# Shaping an antibody Fv against a bacterial CpXC domain-containing protein

Target, a bacterial CpXC domain-containing protein: MSTFLCPHCKKNLTTNDQLNVELKGFLSGDKFEFSFPIRLPAALGQYGAKFPEAVKMEKGALVEFRCPSCDFNLTIPEVPRHAFVLMQDEKGENFAVVFNRVFGEHSSFQFDLQRHQLLAAYGENIDSYREDFNRELNFFGC

Starting Fv, heavy and light variable domains: VH: QVQLVQSGAEVKKPGSSVKVSCKASGYSIKRGSIHWVRQAPGQGLEWIGYIEALFGVTEYNQKFKDKATITADESTNTAYMELSSLRSEDTAVYYCARLQYNKMYWGQGTLVTVSS VL: DIQMTQSPSTLSASVGDRVTITCSASSSITYLHWYQQKPGKAPKLLIYTVSNLYSGVPARFSGSGSGTEFTLTISSLQPDDFATYYCHQDDTTPETFGQGTKVEVK

A model of the two together, with the target as the first chain:
Amino acid sequence: MSTFLCPHCKKNLTTNDQLNVELKGFLSGDKFEFSFPIRLPAALGQYGAKFPEAVKMEKGALVEFRCPSCDFNLTIPEVPRHAFVLMQDEKGENFAVVFNRVFGEHSSFQFDLQRHQLLAAYGENIDSYREDFNRELNFFGC
Amino acid sequence: QVQLVQSGAEVKKPGSSVKVSCKASGYSIKRGSIHWVRQAPGQGLEWIGYIEALFGVTEYNQKFKDKATITADESTNTAYMELSSLRSEDTAVYYCARLQYNKMYWGQGTLVTVSS
Amino acid sequence: DIQMTQSPSTLSASVGDRVTITCSASSSITYLHWYQQKPGKAPKLLIYTVSNLYSGVPARFSGSGSGTEFTLTISSLQPDDFATYYCHQDDTTPETFGQGTKVEVK
Repeated sequence: MSTFLCPHCKKNLTTNDQLNVELKGFLSGDKFEFSFPIRLPAALGQYGAKFPEAVKMEKGALVEFRCPSCDFNLTIPEVPRHAFVLMQDEKGENFAVVFNRVFGEHSSFQFDLQRHQLLAAYGENIDSYREDFNRELNFFGC
Repeated sequence: QVQLVQSGAEVKKPGSSVKVSCKASGYSIKRGSIHWVRQAPGQGLEWIGYIEALFGVTEYNQKFKDKATITADESTNTAYMELSSLRSEDTAVYYCARLQYNKMYWGQGTLVTVSS
Repeated sequence: DIQMTQSPSTLSASVGDRVTITCSASSSITYLHWYQQKPGKAPKLLIYTVSNLYSGVPARFSGSGSGTEFTLTISSLQPDDFATYYCHQDDTTPETFGQGTKVEVK
């Protein structure tokens, strides 16, 4: 079973049933930022965020994801349409799990931190994002 | 061309600390994980840990978790390893390395000598 | 932790000899690498992921094996090949190295 962690404070973000990752969300562009709980599916390549009904989430909304414990902003500056969390596998090996910040857009990536290498890509339009990631993140060490 | 250049040799007393630098040139340290490996005189290689500066992640060999602190400074393109509470058995050459097998780079090594 | 055991610890050989070094892992691994190191120098990668020749490494070096048993072979030893050789696994953290095999002049 994989465990999801905050990259800053290392808090376990995985729900007790191990089906979701618990984060704090903000909608970009609000003058007075307010936060809401948001759950993302823990299974890579599955999409279906869960959040309160009061949140007016429309397709194309840009979500700022933060750690619910330490408030660390999970956005990747070099590829700002994406955020990340850590994932630790059953062997104790650590990965970055990169996910799309845009509601309704489906892309996620598993990144080998130890070897600095893209392991897997999931979702839609991944070839375009893969090219951007290779250019910006140098997955192949150029 | 890519290089990893380490700080010079250090002679330290037991109980003190040392900070070894590893400056990258020719690439950004965000574009590859930097590993630290030590080699005691006449001995083999021992892995200490790595930093992945892009994601801000460090991982340590449990043996060194309370001994070594690995950091990076993006503005100077330099990785650091600090060793605390030095003992004579910490006497070794310390290497930084980018262990990506498409293009691998090692620093020249830094001898840290701990003696009374 | 995965223990890596190399054999032999020291090997005396002449130029032209076929040299074989073995590495045994305490459990099954996939990512095994071979390095050459000369005195006062950093290690140099020879072979990555069991059998892939690193860029610029002479073709006389080759690697093989699977599971827990791995081999580095130098088909015809050259003067530049007198050095210490290490196997390395990064399959499981902590990464570990073999204790080394010194290849020296007979």

The site includes a hydrophobic patch on the target's strands (Phe84, Ala96, Val98, Phe111), the neighbouring stretch from Leu113 to His116, and charged residues such as Glu78, Lys91 and Glu93. Numbering is sequential along each chain, and binder residues are marked heavy or light.

All structures are computed, and each change in binding is a model's estimate of a mutant's interface rather than a measurement. Each mutant is made from, and compared with, the working design, the best so far.

## Around target Leu113 to His116

Q: Light Asp90 forms a salt bridge with target Arg115, and its backbone hydrogen-bonds to target Gln114 and Arg115. What does light D90P do?

A: It is expected to hurt. Proline keeps the backbone bonds but loses the salt bridge, which suggests that the negative charge matters here.

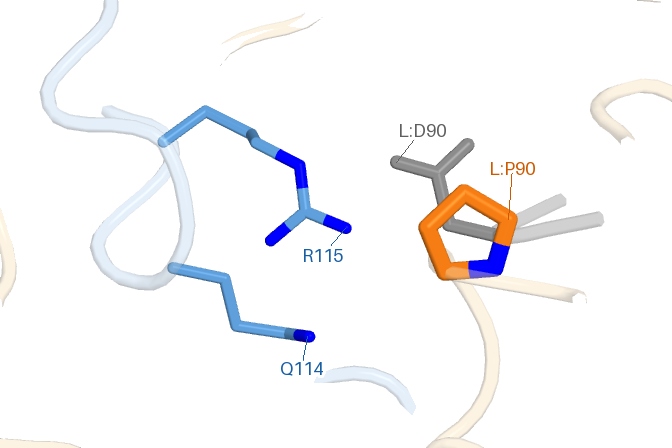
Light D90P beside target Gln114 and Arg115, with the old side chain gray, the new one orange and target residues blue. Dashes in these pictures mark polar contacts in a single prediction; the discussion ignores those that don't recur across predictions.

Q: Heavy Gly32 grazes target His116, while heavy Glu52 lies against target Leu113 and His116 and hydrogen-bonds to the latter. How does heavy G32A/E52N fare?

A: The pair is predicted to stabilize the complex and enters the working design. Heavy Asn52 keeps the bond to target His116 and adds one to the backbone of target Leu113, while heavy Ala32 remains peripheral. An amide can donate a hydrogen bond where a carboxylate cannot, a plausible reason, though neither substitution is tested alone.

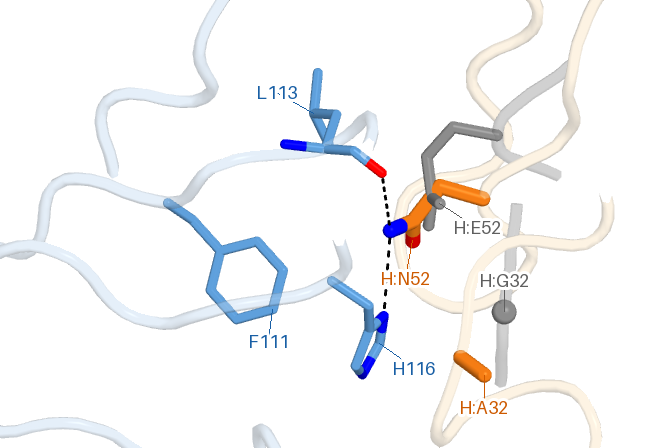
Heavy G32A/E52N with target Phe111, Leu113 and His116.

Q: Heavy Arg31 now rests on target Asn134, near the like charge of target Arg135, and light Thr92 brushes target Lys91 and Glu93. What follows from heavy R31T / light T92S?

A: Predicted binding hardly changes, and the working design stays. Heavy Thr31 lies against target Asn138, its backbone bonding to that residue and target His116. Light Ser92 makes little contact. Removing the apparent repulsion brings no net gain.

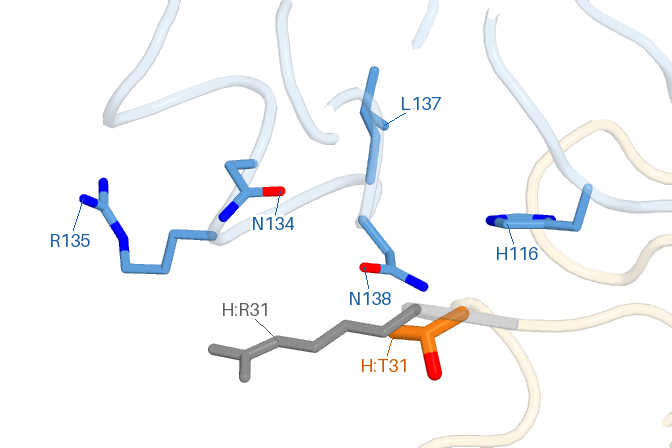
Heavy R31T with target His116, Asn134, Arg135 and Asn138.

## CDR-H2 and its neighbours

Q: Heavy Tyr50 sits against target Leu113 and Gln114, and light Thr93 hydrogen-bonds to target Glu93 through both backbone and side chain. What about heavy Y50T / light T93K?

A: This mutant is expected to hurt badly. The binder shifts, and heavy Thr50 has no lasting contact, although light Lys93 forms a salt bridge with target Glu93. Loss of the ring's packing is a likely cause, but the substitutions are not separated.

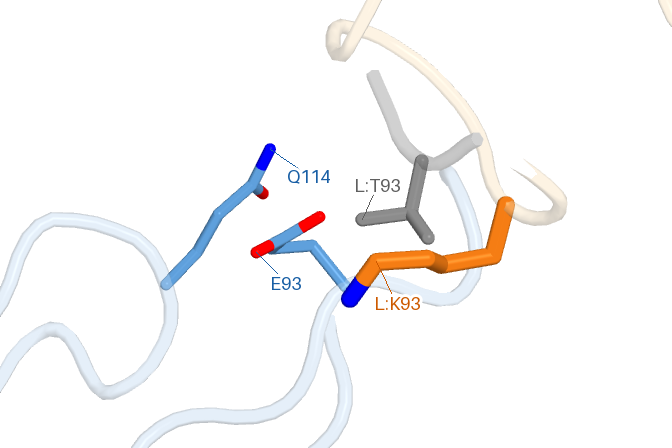
Light T93K with target Glu93 and Gln114.

Q: Heavy Ser33 hydrogen-bonds to the backbone of target Leu113. Heavy Phe55 nestles among target Ile76, Phe84, Ala96, Val98, Phe111, Leu113 and Phe133. What does heavy S33T/F55I do?

A: It is predicted to destabilize the complex greatly. The binder cannot be placed reliably, so its new contacts are unknown. Isoleucine may cover the patch poorly, or threonine's extra methyl may crowd the target backbone.

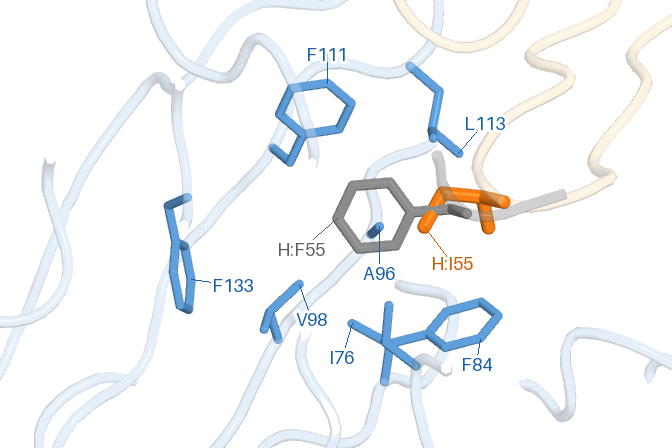
Heavy F55I with target Ile76, Phe84, Val98, Phe111 and Leu113.

Q: Heavy Y50N alone puts a small amide in place of the ring lying on target Leu113 and Gln114. What happens?

A: The substitution is expected to hurt severely. Heavy Asn50 scarcely reaches target Gln114. Heavy Ser33 also loses its bond to target Leu113, and light Thr93 its backbone bond to target Glu93, so the ring may help seat its neighbours.

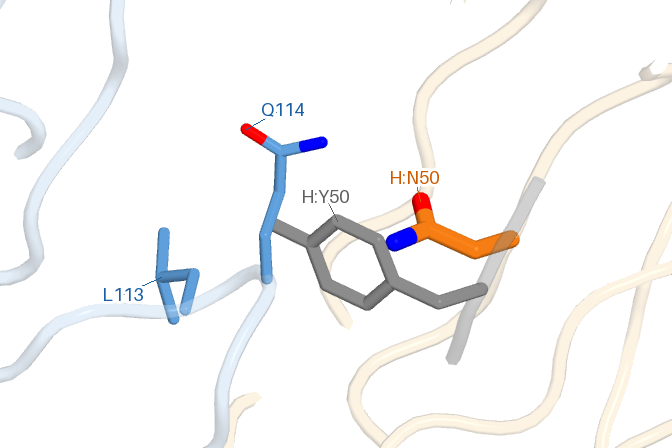
Heavy Y50N with target Leu113 and Gln114.

Q: Heavy Y50I replaces the same ring with a branched hydrocarbon. How does it compare with the working design?

A: It is predicted to destabilize the complex, though less than asparagine. Heavy Ile50 still meets target Gln114 but misses target Leu113. Hydrophobicity apparently cannot make up for lost reach.

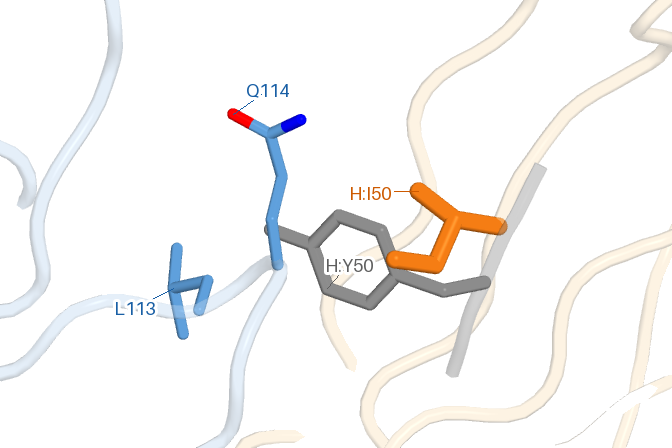
Heavy Y50I with target Leu113 and Gln114.

Q: Heavy Leu54 contacts target Glu78, His116 and Phe133, and light Asp91 forms a salt bridge with target Lys91. What is the effect of heavy L54E / light D91S?

A: Together they are expected to hurt greatly. No trustworthy arrangement of the complex emerges. Placing an acid beside target Glu78 and removing the charged partner of target Lys91 could each contribute.

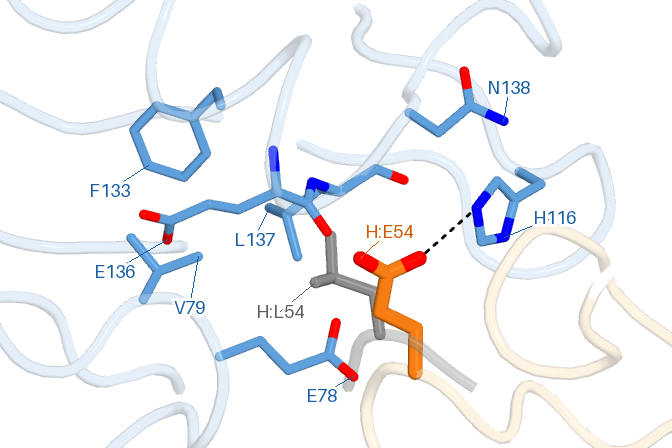
Heavy L54E with target Glu78, His116, Phe133 and Leu137.

Q: Heavy Asn52 bonds to target His116 and the backbone of target Leu113, while heavy Phe55 covers the hydrophobic patch. How does heavy N52G/F55Y fare?

A: The pair is predicted to destabilize the complex sharply. Its placement is too uncertain for contacts to explain why. Glycine cannot supply the amide's bonds, and tyrosine brings a hydroxyl to a nonpolar surface, so either could be costly.

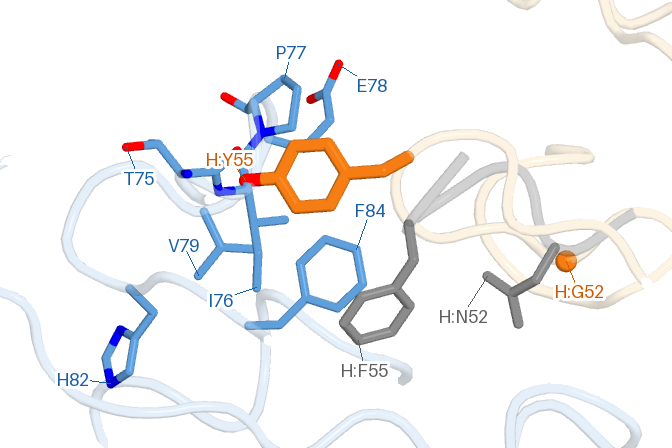
Heavy N52G/F55Y, overlaid on the working design's pose, with target Ile76, Glu78, His82 and Phe84.

## CDR-L3 and the polar edge

Q: Light Thr93 hydrogen-bonds to target Glu93. What does light T93E do?

A: It is expected to be roughly neutral and is not kept. Light Glu93 loses those bonds and only skims target Lys91 to Asn94 and Gln114. Perhaps the side chain has room to avoid the like charge.

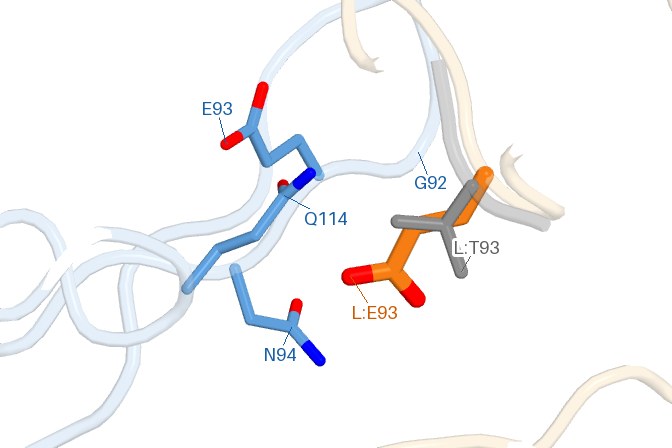
Light T93E with target Gly92, Glu93, Asn94 and Gln114.

Q: Light Asp90 holds target Arg115 through a salt bridge and a backbone hydrogen bond. What if light D90E lengthens the side chain?

A: Predicted stability is about the same, so aspartate stays. Light Glu90 keeps both interactions, leans on target Arg115 and adds a backbone bond to target Gln114. Taken with the proline mutant, this suggests that charge matters more than length.

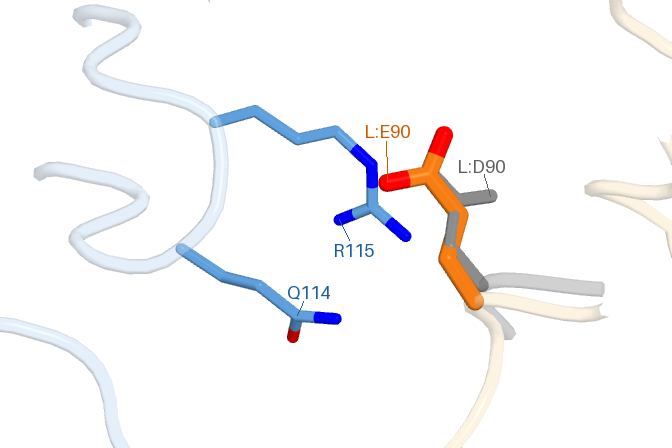
Light D90E with target Gln114 and Arg115.

Q: Light Glu95 touches and hydrogen-bonds to target Gln114. What comes of light E95Q?

A: It is expected to help and joins the working design. Light Gln95 keeps the hydrogen bond but not the packing, and heavy His35 now presses against target Gln114. A neutral amide probably costs less to shield from water than an acid with no positive partner on the target.

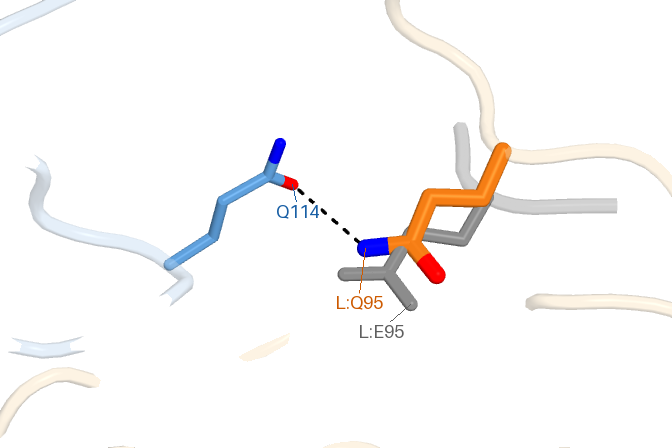
Light E95Q with target Gln114.

## Across the heavy-chain loops

Q: Heavy Tyr50 still lies on target Leu113 and Gln114, and light Thr92 grazes target Lys91 and Glu93. What does heavy Y50F / light T92A do?

A: Little change is predicted, and neither substitution is adopted. Heavy Phe50 preserves the ring's contacts, and light Ala92 settles against target Lys91. The tyrosine hydroxyl appears dispensable.

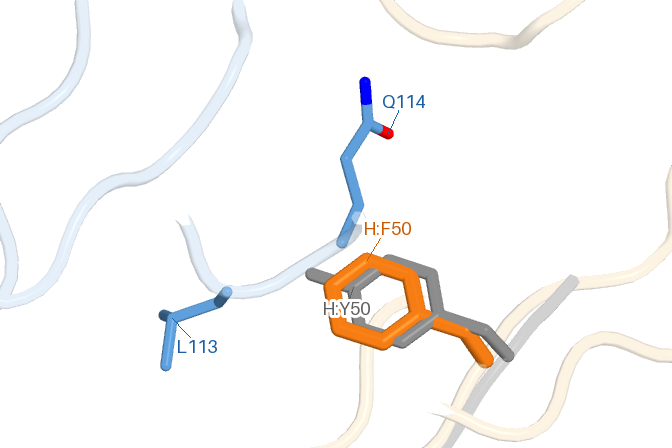
Heavy Y50F with target Leu113 and Gln114.

Q: Heavy Gln100 hydrogen-bonds to the backbone of target Arg115. How does heavy Q100E fare?

A: It is expected neither to help nor to hurt, so glutamine remains. Heavy Glu100 trades that bond for packing against target Arg115. No salt bridge appears, which may be why the opposite charge earns nothing.

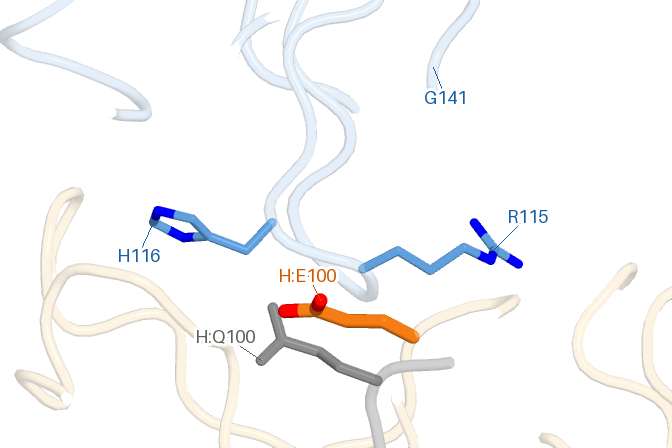
Heavy Q100E with target Arg115, His116 and Gly141.

Q: Heavy Phe55 contacts target Ile76, Phe84, Ala96, Val98, Phe111 and Leu113. What does heavy F55Y do alone?

A: The mutant is predicted to destabilize the complex. Heavy Tyr55 touches the same residues, so lost contacts are not the explanation. The likely cost is burying a hydroxyl with no hydrogen-bond partner on the target.

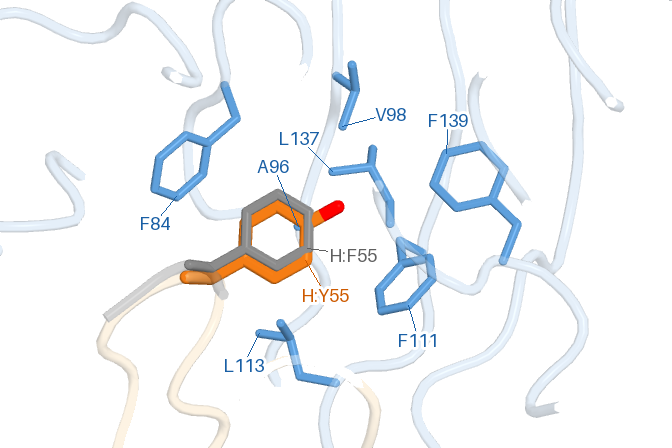
Heavy F55Y with target Phe84, Ala96, Val98, Phe111 and Leu113.

Q: Heavy Tyr101 only brushes target Arg115. What follows from heavy Y101F?

A: Modelled binding stays level, and the working design is retained. Heavy Phe101 rests on target Arg115 and Gln117, while heavy Arg31 loses its backbone bond to target His116. These changes may offset each other.

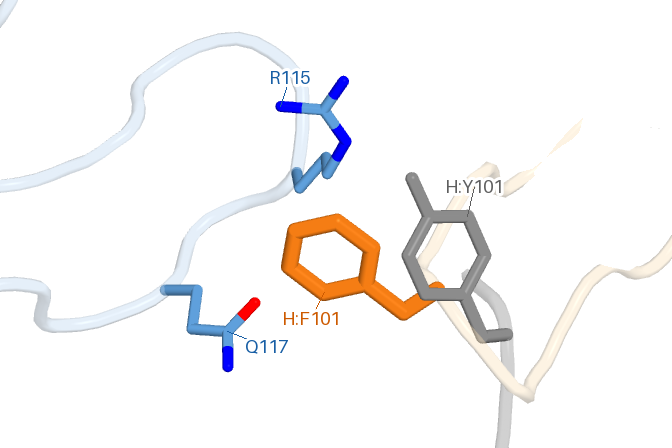
Heavy Y101F with target Arg115 and Gln117.

Q: Heavy Arg31 now bonds through its backbone to target His116 and Asn138, lies against the latter, and hydrogen-bonds to the backbone of target Arg135. Light Thr93 bonds to target Glu93. What about heavy R31N / light T93A?

A: The pair is expected to make little difference and is set aside. Heavy Asn31 keeps all but the bond to target Arg135. Light Ala93 touches target Gly92 and bonds backbone to backbone with target Lys91. Reliance on backbone bonds may explain the tolerance.

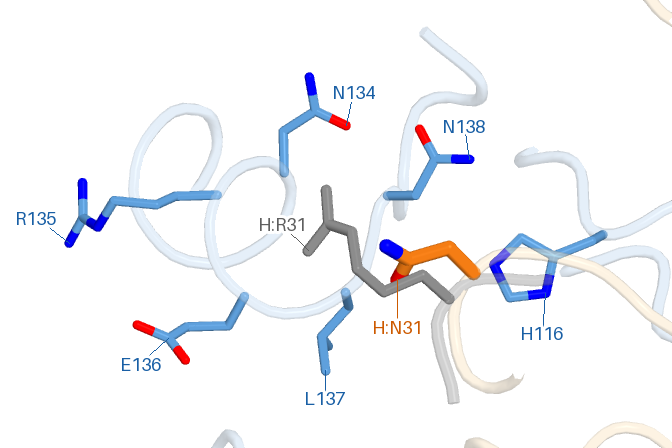
Heavy R31N with target His116, Arg135 and Asn138.

## The whole interface

The best design carries heavy G32A/E52N and light E95Q, which together are predicted to stabilize the complex greatly relative to the start.

Final Fv: VH: QVQLVQSGAEVKKPGSSVKVSCKASGYSIKRASIHWVRQAPGQGLEWIGYINALFGVTEYNQKFKDKATITADESTNTAYMELSSLRSEDTAVYYCARLQYNKMYWGQGTLVTVSS VL: DIQMTQSPSTLSASVGDRVTITCSASSSITYLHWYQQKPGKAPKLLIYTVSNLYSGVPARFSGSGSGTEFTLTISSLQPDDFATYYCHQDDTTPQTFGQGTKVEVK

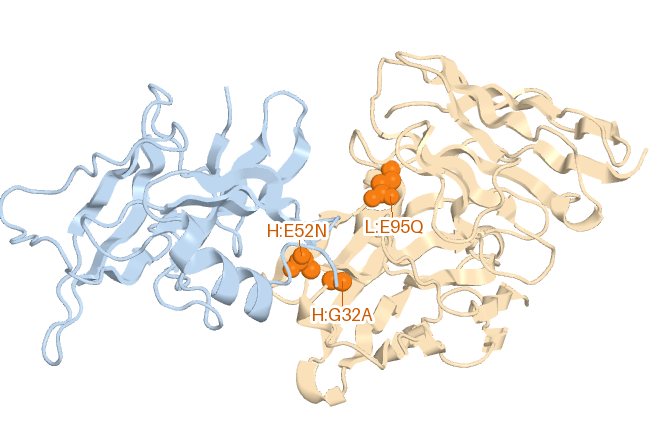
The final complex, with the target pale blue, the binder pale orange and side chains that differ from the start as orange spheres.

The predictions favor an interface built on aromatic rings. Heavy position 55 does best with phenylalanine on the hydrophobic strands, and heavy position 50 with tyrosine or phenylalanine spanning target Leu113 and Gln114.

Around those rings they favor neutral hydrogen-bonding groups: light Gln95 facing target Gln114, and heavy Asn52, introduced together with heavy Ala32, facing target Leu113 and His116. Light position 90 suits either acid, paired with target Arg115. Heavy Ser33, heavy Leu54 and light Asp91 seem worth keeping, though each is changed only alongside another substitution. Heavy positions 31, 100 and 101 and light positions 92 and 93 look more permissive.

The predictions argue against smaller, nonaromatic side chains at heavy position 50, a hydroxyl on the ring at heavy position 55, proline at light position 90 and, less certainly, an acid at heavy position 54 beside target Glu78.